Fitting an antibody to a charged helical surface of a DUF6673 protein

This site mixes acidic and basic side chains with exposed hydrophobic ones, mostly on helices. A binder must cover the nonpolar patches while compensating any charge it takes out of water. The target is a DUF6673 domain-containing protein from the Terrabacteria group, and the binder is an antibody Fv, numbered sequentially along each chain. All structures and binding effects here are computed and would need confirming by experiment.

Target sequence: MIEINGIKLEADFMDADFIGQYEDATRHLQQHALAQKVKHYDSLKEGYLEQIKVVNLYFNEIFGEGTADKIFAGKEKNLMAHLQAVATLTDWGNAEKKRLNDFTNKYTQRQAAQVQRQKAQMAGLVFHGKK

Starting Fv, the initial lead: VH: QVQLTESGPGLVAPSQSLSITCTVSGFSFTNFSAHWVRQPPGKGLEWLVVIWGDGKAYYNSALKSRLSISKDNSKSQVFLKMNSLQTDDTAMYYCARNWNFKYWGQGTTLTVSS VL: DIELTQSPATLSVTPGDSVSLSCRASQSVSYALHWYQQKSHESPRLLIKYISDRASGIPSRFSGSGSGTDFTLSINSVETEDFGMYFCQQSDERPYTFGGGTKLEIK

The two are predicted to dock like this:
């Protein structure tokens, strides 16, 4: 669950279908953002509107059609509002990656500690039996 | 698995109304949009309308005066109504999921004829 | 409304030929340009989404390119199952619109 501009969006980084959509959308954004960097615009306004289109497509691909209309209501032509929304989603994704990594590392450390306890128990049994 | 299935009357007389149904399965209806697209025989595709998960709809302005769309979330159904039918409304009518139209129904044929 | 103009209207080719189909938009559609194949008596089938991203199961002989207003679908070494209609579609602005189509037929 992520909230952007007061709108709650269903997001589950640990769900395979969601992360697939997120990865696809991010790939499309990256591919076409690079093309935009080399494109010549006749005005700042034209460049702003094109970037806004790209952000709207990005959110709609991830969360479903109509999402951009909801989260950018009243800010439809404001570039910074759109860029900030992308930044918020990116920060959420990075936090979720960290949460998964932390969980995985903690689980691995617990299994390593379990193996060490089992080895210590086996060594204790051997020494105890020698008395 | 996502499936869309259209059903409709098949043959209708001019000036009458069309009501066709799209039934959706295998996906949450509240989190996606449904579209109606038609194709007259031997011709191209014409987008008619979208209804979003929350029930908000957007119509092709050329047909807006004759179209209405609604849905029943409990039955996972979308309904298209078109009034004042004419012979040039003869077409295959498809429902499709989302703007990238990966999932299409098989279509239902409407013939408007005397 | 954004008009999509496809050309040519018909391509007559021999299997093994390579072809390019054009789609031109009346204004920028950003990267929201998609291609469909439709064979007789079938629903349209998504080939390429977002200019160049092949849909699942689509052979590598299909490729897409372009930007903004000018887009191309390329088919390298046409196979007999490729004959049919091809449509471009934009999802940048409502109403979403389709091109008039290009018919690919056997010479």
């Amino acid at each position: 669950m992520i909230e952007i501009n007061g709108i709650k969006l269903e997001a589950d980084f640990m769900d395979a279908d969601f992360i697939g959509q997120y990865e696809d959308a991010t790939r499309h954004l990256q591919q076409h953002a690079l093309a935009q960097k080399v494109k010549h615009y006749d005005s700042l306004k034209e460049g702003y509107l094109e970037q806004i289109k790209v952000v709207n497509l990005y959110f709609n691909e991830i969360f479903g059609e109509g999402t951009a209309d909801k989260i950018f209501a009243g800010k439809e032509k404001n570039l910074m509002a759109h860029l900030q929304a992308v930044a918020t989603l990116t920060d959420w994704g990075n936090a979720e990656k960290k949460r998964l990594n932390d969980f995985t590392n903690k689980y691995t450390q617990r299994q390593a500690a379990q193996v060490q306890r089992q080895k210590a128990q086996m060594a204790g049994l051997v020494f105890h039996g020698k008395k | 698995q996502v499936q869309l299935t259209e059903s409709g009357p098949g043959l209708v007389a001019p000036s009458q109304s069309l009501s066709i149904t799209c039934t959706v399965s295998g996906f949450s209806f509240t989190n996606f949009s449904a579209h109606w697209v038609r194709q007259p025989p031997g011709k191209g595709l014409e987008w008619l309308v979208v209804i979003w998960g929350d029930g908000k709809a957007y119509y092709n302005s050329a047909l807006k005066s004759r179209l209405s769309i609604s849905k029943d979330n409990s039955k996972s159904q979308v309904f298209l109504k078109m009034n004042s039918l004419q012979t040039d409304d003869t077409a295959m009518y498809y429902c499709a999921r989302n703007w990238n139209f990966k999932y299409w129904g098989q279509g239902t044929t409407l013939t408007v004829s005397s | 409304d954004i008009e999509l103009t496809q050309s040519p209207a018909t391509l007559s080719v021999t299997p093994g030929d390579s072809v390019s189909l054009s789609c031109r938009a009346s204004q920028s559609v950003s990267y929201a340009l998609h291609w469909y194949q439709q064979k007789s008596h079938e629903s349209p089938r998504l080939l390429i989404k977002y200019i160049s991203d092949r849909a699942s199961g689509i052979p590598s002989r299909f490729s897409g390119s372009g930007s903004g207003t000018d887009f191309t679908l390329s088919i390298n070494s046409v196979e007999t199952e490729d004959f049919g209609m091809y449509f471009c579609q934009q999802s940048d602005e409502r109403p979403y619109t389709f091109g008039g189509g290009t018919k690919l037929e056997i010479k």

The first variant is heavy-chain W99M, in CDR-H3, where the tryptophan lies against target Glu61 and Glu65. Per the model, it probably enhances recognition, and it becomes the current lead. Methionine keeps Glu65 and trades Glu61 for Asn60. A flexible chain may fit this polar surface more easily than a rigid indole.

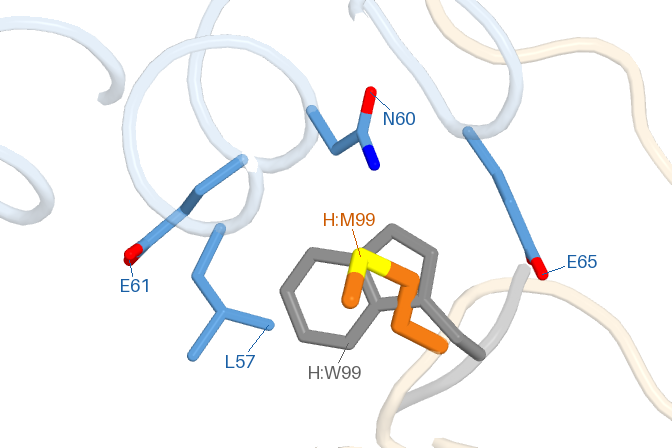
Heavy-chain W99M near target Leu57, Asn60, Glu61 and Glu65, with the old side chain gray, the new one orange and the target blue. Each close-up shows one of several predicted models, with close polar atoms joined by dashes; the text goes by what most predictions agree on, which may be fewer bonds.

Heavy-chain F32Q replaces a CDR-H1 phenylalanine that has no lasting target contact. The variant is predicted to bind much as before and is not kept. Glutamine finds no partner either, and heavy-chain Met99 loses its contact with target Glu65 at no evident cost.

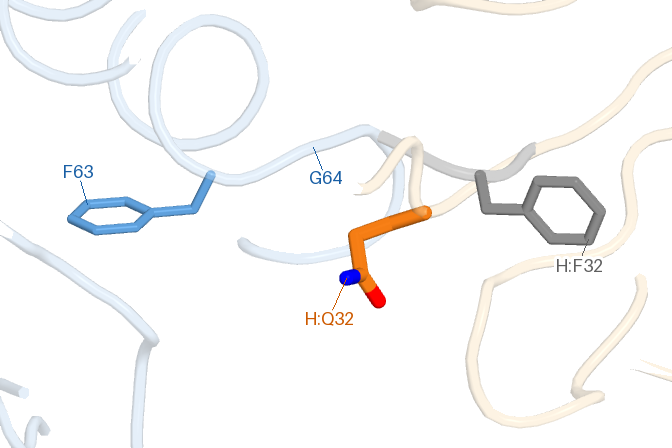
Heavy-chain F32Q with target Phe63 and Gly64.

Light-chain S30D and A32M come together in CDR-L1. Ser30 grazes target Glu50, Lys53, Val54 and Leu57, while Ala32 rests on Leu57. With both, the complex is expected to form far less readily, so the lead stands. No reliable pose emerges. Aspartate might repel Glu50, or methionine might crowd Leu57, but the two cannot be separated.

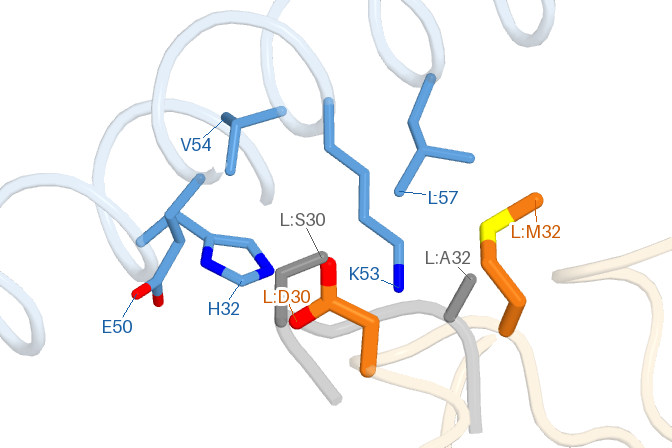
Light-chain S30D and A32M with target His32, Glu50, Lys53, Val54 and Leu57.

Light-chain D92V removes a CDR-L3 salt bridge to target Lys53. The model suggests improved recognition, and this becomes the current lead. Valine contacts both Lys53 and Leu57, while neighboring light-chain Glu93 also loses its bridge to the lysine. Covering the leucine and the lysine's aliphatic stem is plausibly worth more than exposed ion pairs.

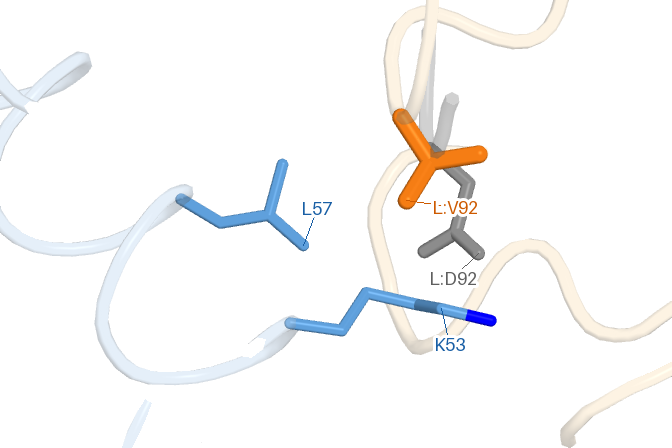
Light-chain D92V with target Lys53 and Leu57.

Heavy-chain T30S trims a CDR-H1 threonine that touches target Gln21. Predicted binding is about the same, and threonine stays. Serine makes no persistent contact, suggesting that this peripheral interaction contributes little.

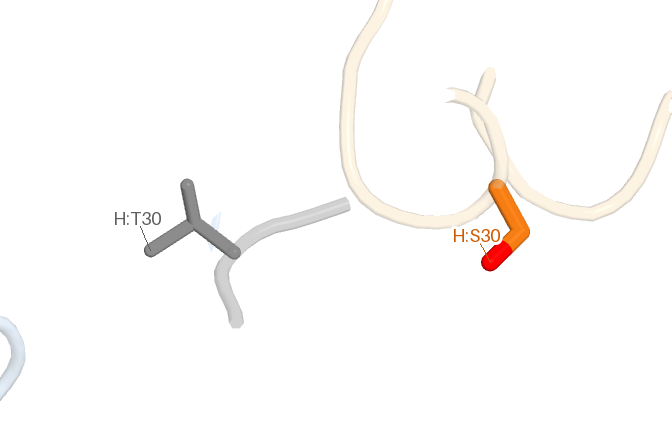
Heavy-chain T30S, with the old binder superposed on the new pose and no target residue close enough to draw.

The next variant pairs heavy-chain H35K with light-chain S28Y. His35 hydrogen-bonds to target Glu65; Ser28 hydrogen-bonds to target Glu50 and makes a backbone hydrogen bond with Lys53. The complex is predicted to form less readily, and neither is adopted. Lys35 forms a salt bridge with Glu65, and light-chain Glu93 regains Lys53. Tyr28 lies against target His32 and Glu50, hydrogen-bonding to the histidine, but the serine's bonds are gone and light-chain Tyr31 loses target Val54. Those losses, or the cost of burying a lysine, may outweigh the gains.

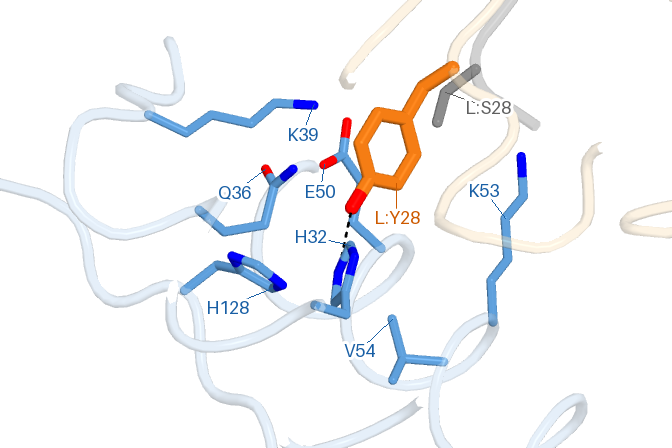
Light-chain S28Y with target His32, Gln36, Lys39, Glu50, Lys53, Val54 and His128.

Heavy-chain F29R changes a CDR-H1 phenylalanine that touches target Asp15. According to the model, recognition is probably intact, and the lead is unchanged. Arginine forms no stable contact, even with that aspartate, so its charge appears to go unused.

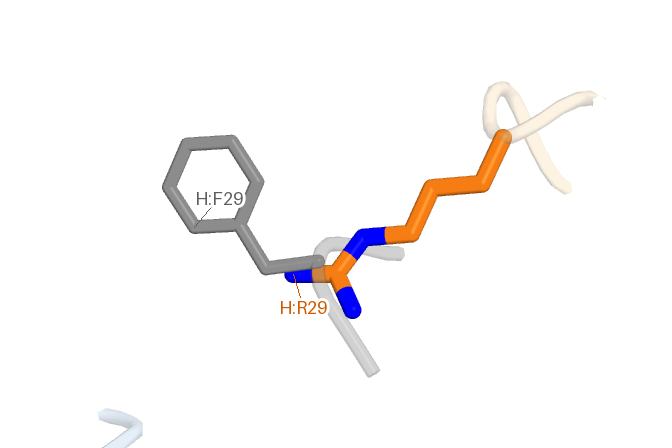
Heavy-chain F29R, with the old binder superposed on the new pose and no target residue within drawing range.

Light-chain S28H and A32N alter the serine bonded to target Glu50 and Lys53 and the alanine against Leu57. This variant is expected to bind far less readily and is dropped. His28 hydrogen-bonds to target Lys39 instead. Asn32 still meets Leu57, but light-chain Val92 no longer does. Either the lost serine bonds or a polar amide intruding on the leucine could be responsible.

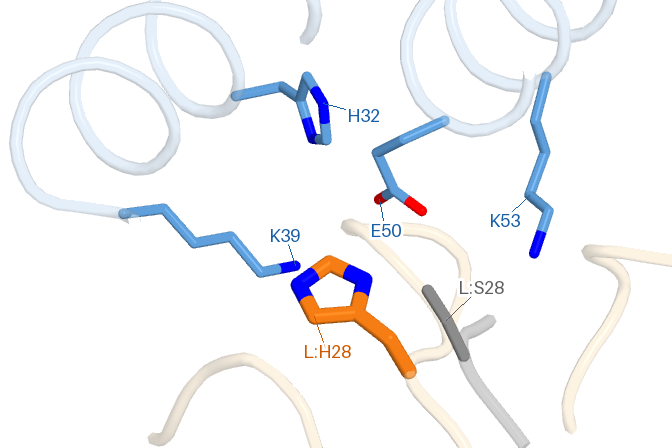
Light-chain S28H with target His32, Lys39, Glu50 and Lys53.

Heavy-chain D54Q neutralizes the CDR-H2 partner of target Lys70, while light-chain A32L enlarges the side chain facing Leu57. The complex should form far less readily, by the model's estimate, and the lead stands. There is no trustworthy pose to inspect. The missing charge could matter, but every enlargement of Ala32 has accompanied a large predicted loss, which suggests tight space, though none was tested alone.

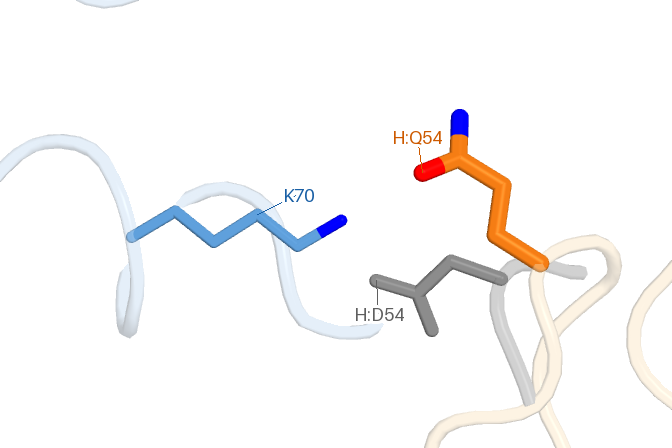
Heavy-chain D54Q near target Lys70, with the variant superposed on the earlier design's pose.

Light-chain R94Q replaces the CDR-L3 arginine that pairs with target Asp69. The model indicates essentially unchanged recognition, and arginine is retained. Glutamine only brushes target Glu65, while heavy-chain Met99 gains a backbone hydrogen bond to that glutamate. The salt bridge may be worth little, or the new bond may compensate.

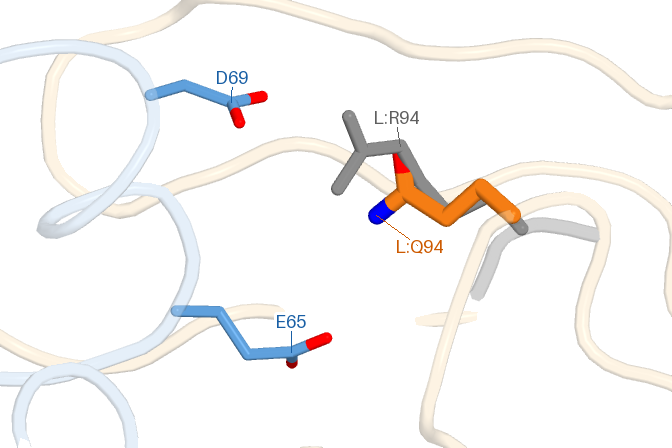
Light-chain R94Q with target Glu65 and Asp69.

Light-chain Y50H shrinks a CDR-L2 ring lying against target His28 and Glu61. The variant is predicted to bind less readily and is set aside. Histidine keeps both partners, but light-chain Tyr31 loses target Val54, and light-chain Asp53 no longer nestles against target His28. The larger ring probably helps position its neighbors.

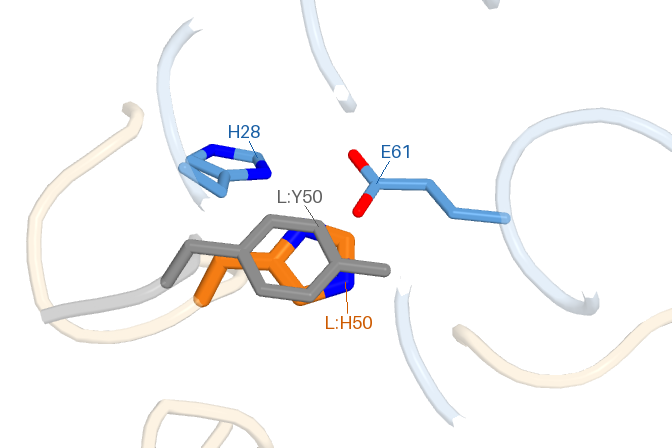
Light-chain Y50H with target His28 and Glu61.

Heavy-chain W52L comes with light-chain Y31F. Trp52, in CDR-H2, spans target Glu65, Gly66, Asp69 and Lys70; Tyr31 covers target His28, Leu29, His32, Val54 and Leu57. The complex is expected to form about as readily, so neither is kept. Phe31 holds all but Leu29, suggesting that the ring does most of the work. Leu52 touches only Glu65, heavy-chain Tyr58 gains a hydrogen bond to Asp69, and heavy-chain Asp54 loses its bridge to Lys70. These changes may cancel.

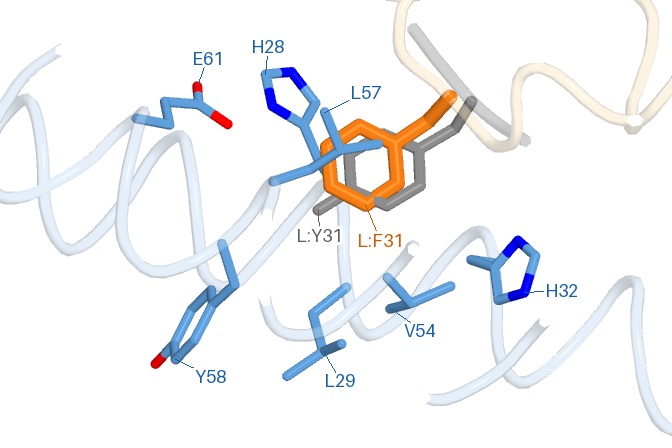
Light-chain Y31F with target His28, Leu29, His32, Val54, Leu57, Tyr58 and Glu61.

Heavy-chain F29R returns with heavy-chain W52A, removing the rings that touch target Asp15 and the Glu65 to Lys70 stretch, respectively. Per the model, the pair probably enhances recognition, and it becomes the current lead. Arg29 again has no partner and was neutral alone, which points to Ala52. The alanine touches Glu65, as does heavy-chain Val50 now, while heavy-chain Tyr58 settles onto Gly66 and Asp69. Heavy-chain Ser33 and His35 lose their hydrogen bonds to Glu65, and Met99 loses its contact there. Alanine may let the surrounding residues approach more closely, and unlike the leucine variant, this one preserves the bridge to Lys70.

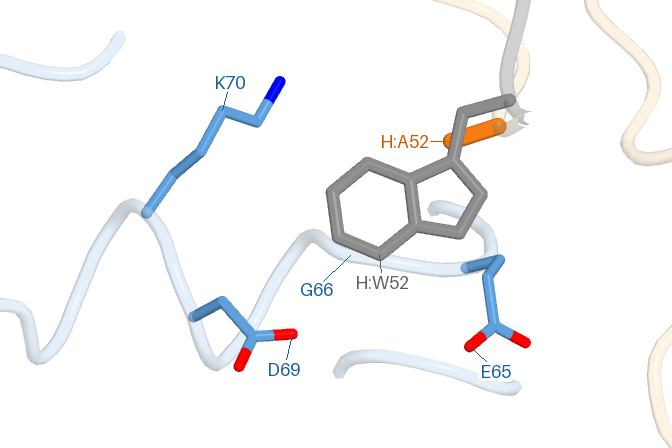
Heavy-chain W52A with target Glu65, Gly66, Asp69 and Lys70.

Heavy-chain S33K and light-chain Y96S both face target Glu65. Ser33 just reaches it, whereas Tyr96, in CDR-L3, lies against it and supplies a hydrogen bond. Predicted binding weakens, and the lead stands. Ser96 loses touch with the target, and Lys33 only skims Gly64 and Glu65, although heavy-chain Met99 regains the glutamate. Losing the tyrosine is a plausible cause, but the lysine may contribute.

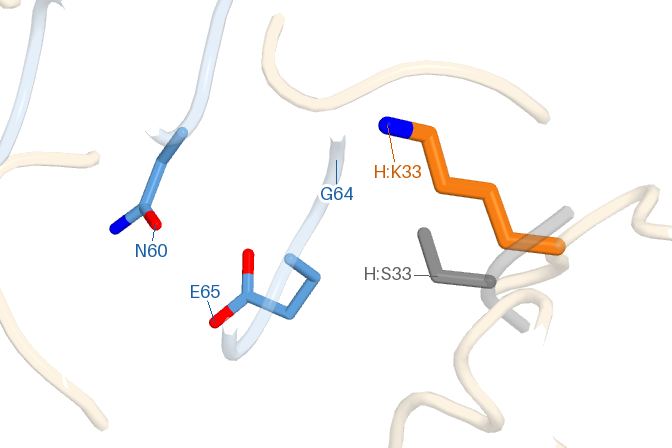
Heavy-chain S33K with target Asn60, Gly64 and Glu65.

Heavy-chain G53S adds a side chain at a CDR-H2 position with no regular target contact. The modelled complex forms about as readily, and glycine stays. Serine also remains unengaged, which probably explains the indifference.

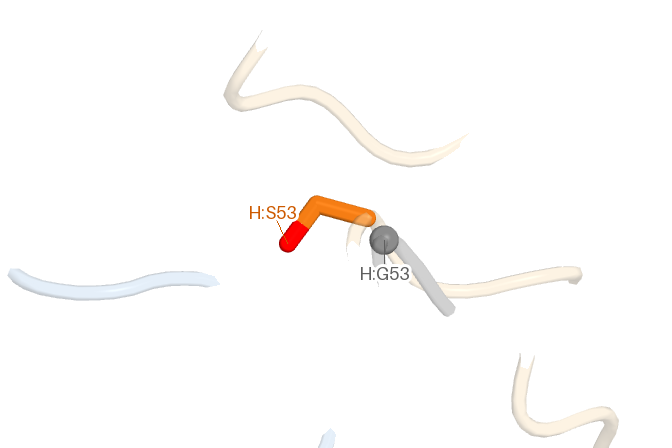
Heavy-chain G53S, with no target residue near enough to draw.

The best design carries heavy-chain F29R, W52A and W99M with light-chain D92V. It is predicted to bind far better than the starting Fv, with a confidently modelled interface.

Final Fv: VH: QVQLTESGPGLVAPSQSLSITCTVSGFSRTNFSAHWVRQPPGKGLEWLVVIAGDGKAYYNSALKSRLSISKDNSKSQVFLKMNSLQTDDTAMYYCARNMNFKYWGQGTTLTVSS VL: DIELTQSPATLSVTPGDSVSLSCRASQSVSYALHWYQQKSHESPRLLIKYISDRASGIPSRFSGSGSGTDFTLSINSVETEDFGMYFCQQSVERPYTFGGGTKLEIK

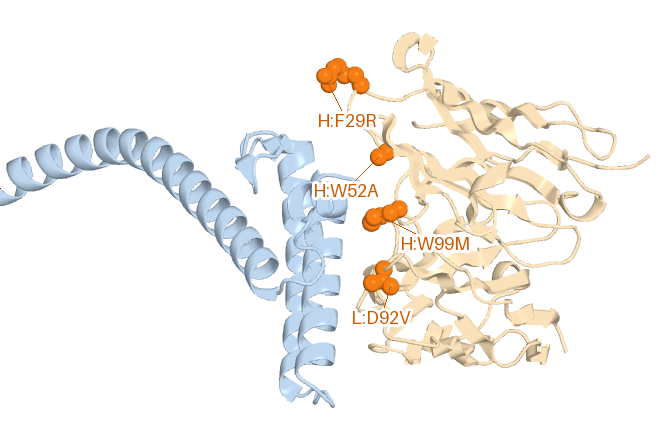
The final complex, with the target pale blue, the binder pale orange and side chains that differ from the start as orange spheres.

The predictions favor close nonpolar cover over target Val54, Leu57 and the stem of Lys53. On the light chain, that means an aromatic ring at 31, valine at 92 and, probably, nothing larger than alanine at 32. Light-chain Tyr50 and Asp53 hold target His28, with the aspartate also pairing with Arg27, and light-chain Ser28 appears best left small and bonded to target Glu50 and Lys53.

Around target Glu65, the predictions favor light-chain Tyr96 as a hydrogen-bond donor, flexible methionine at heavy-chain 99 beside target Asn60, and a small residue at heavy-chain 52, with heavy-chain Val50 and Tyr58 closing in. Heavy-chain Asp54 pairs with target Lys70 and light-chain Arg94 with Glu65 and Asp69, although the arginine looked replaceable in an earlier lead. Avoid crowding CDR-L1, shrinking light-chain Tyr50, or adding charge simply because an opposite charge is near: neither variant placing lysine beside Glu65 is favored, though each carries a second substitution.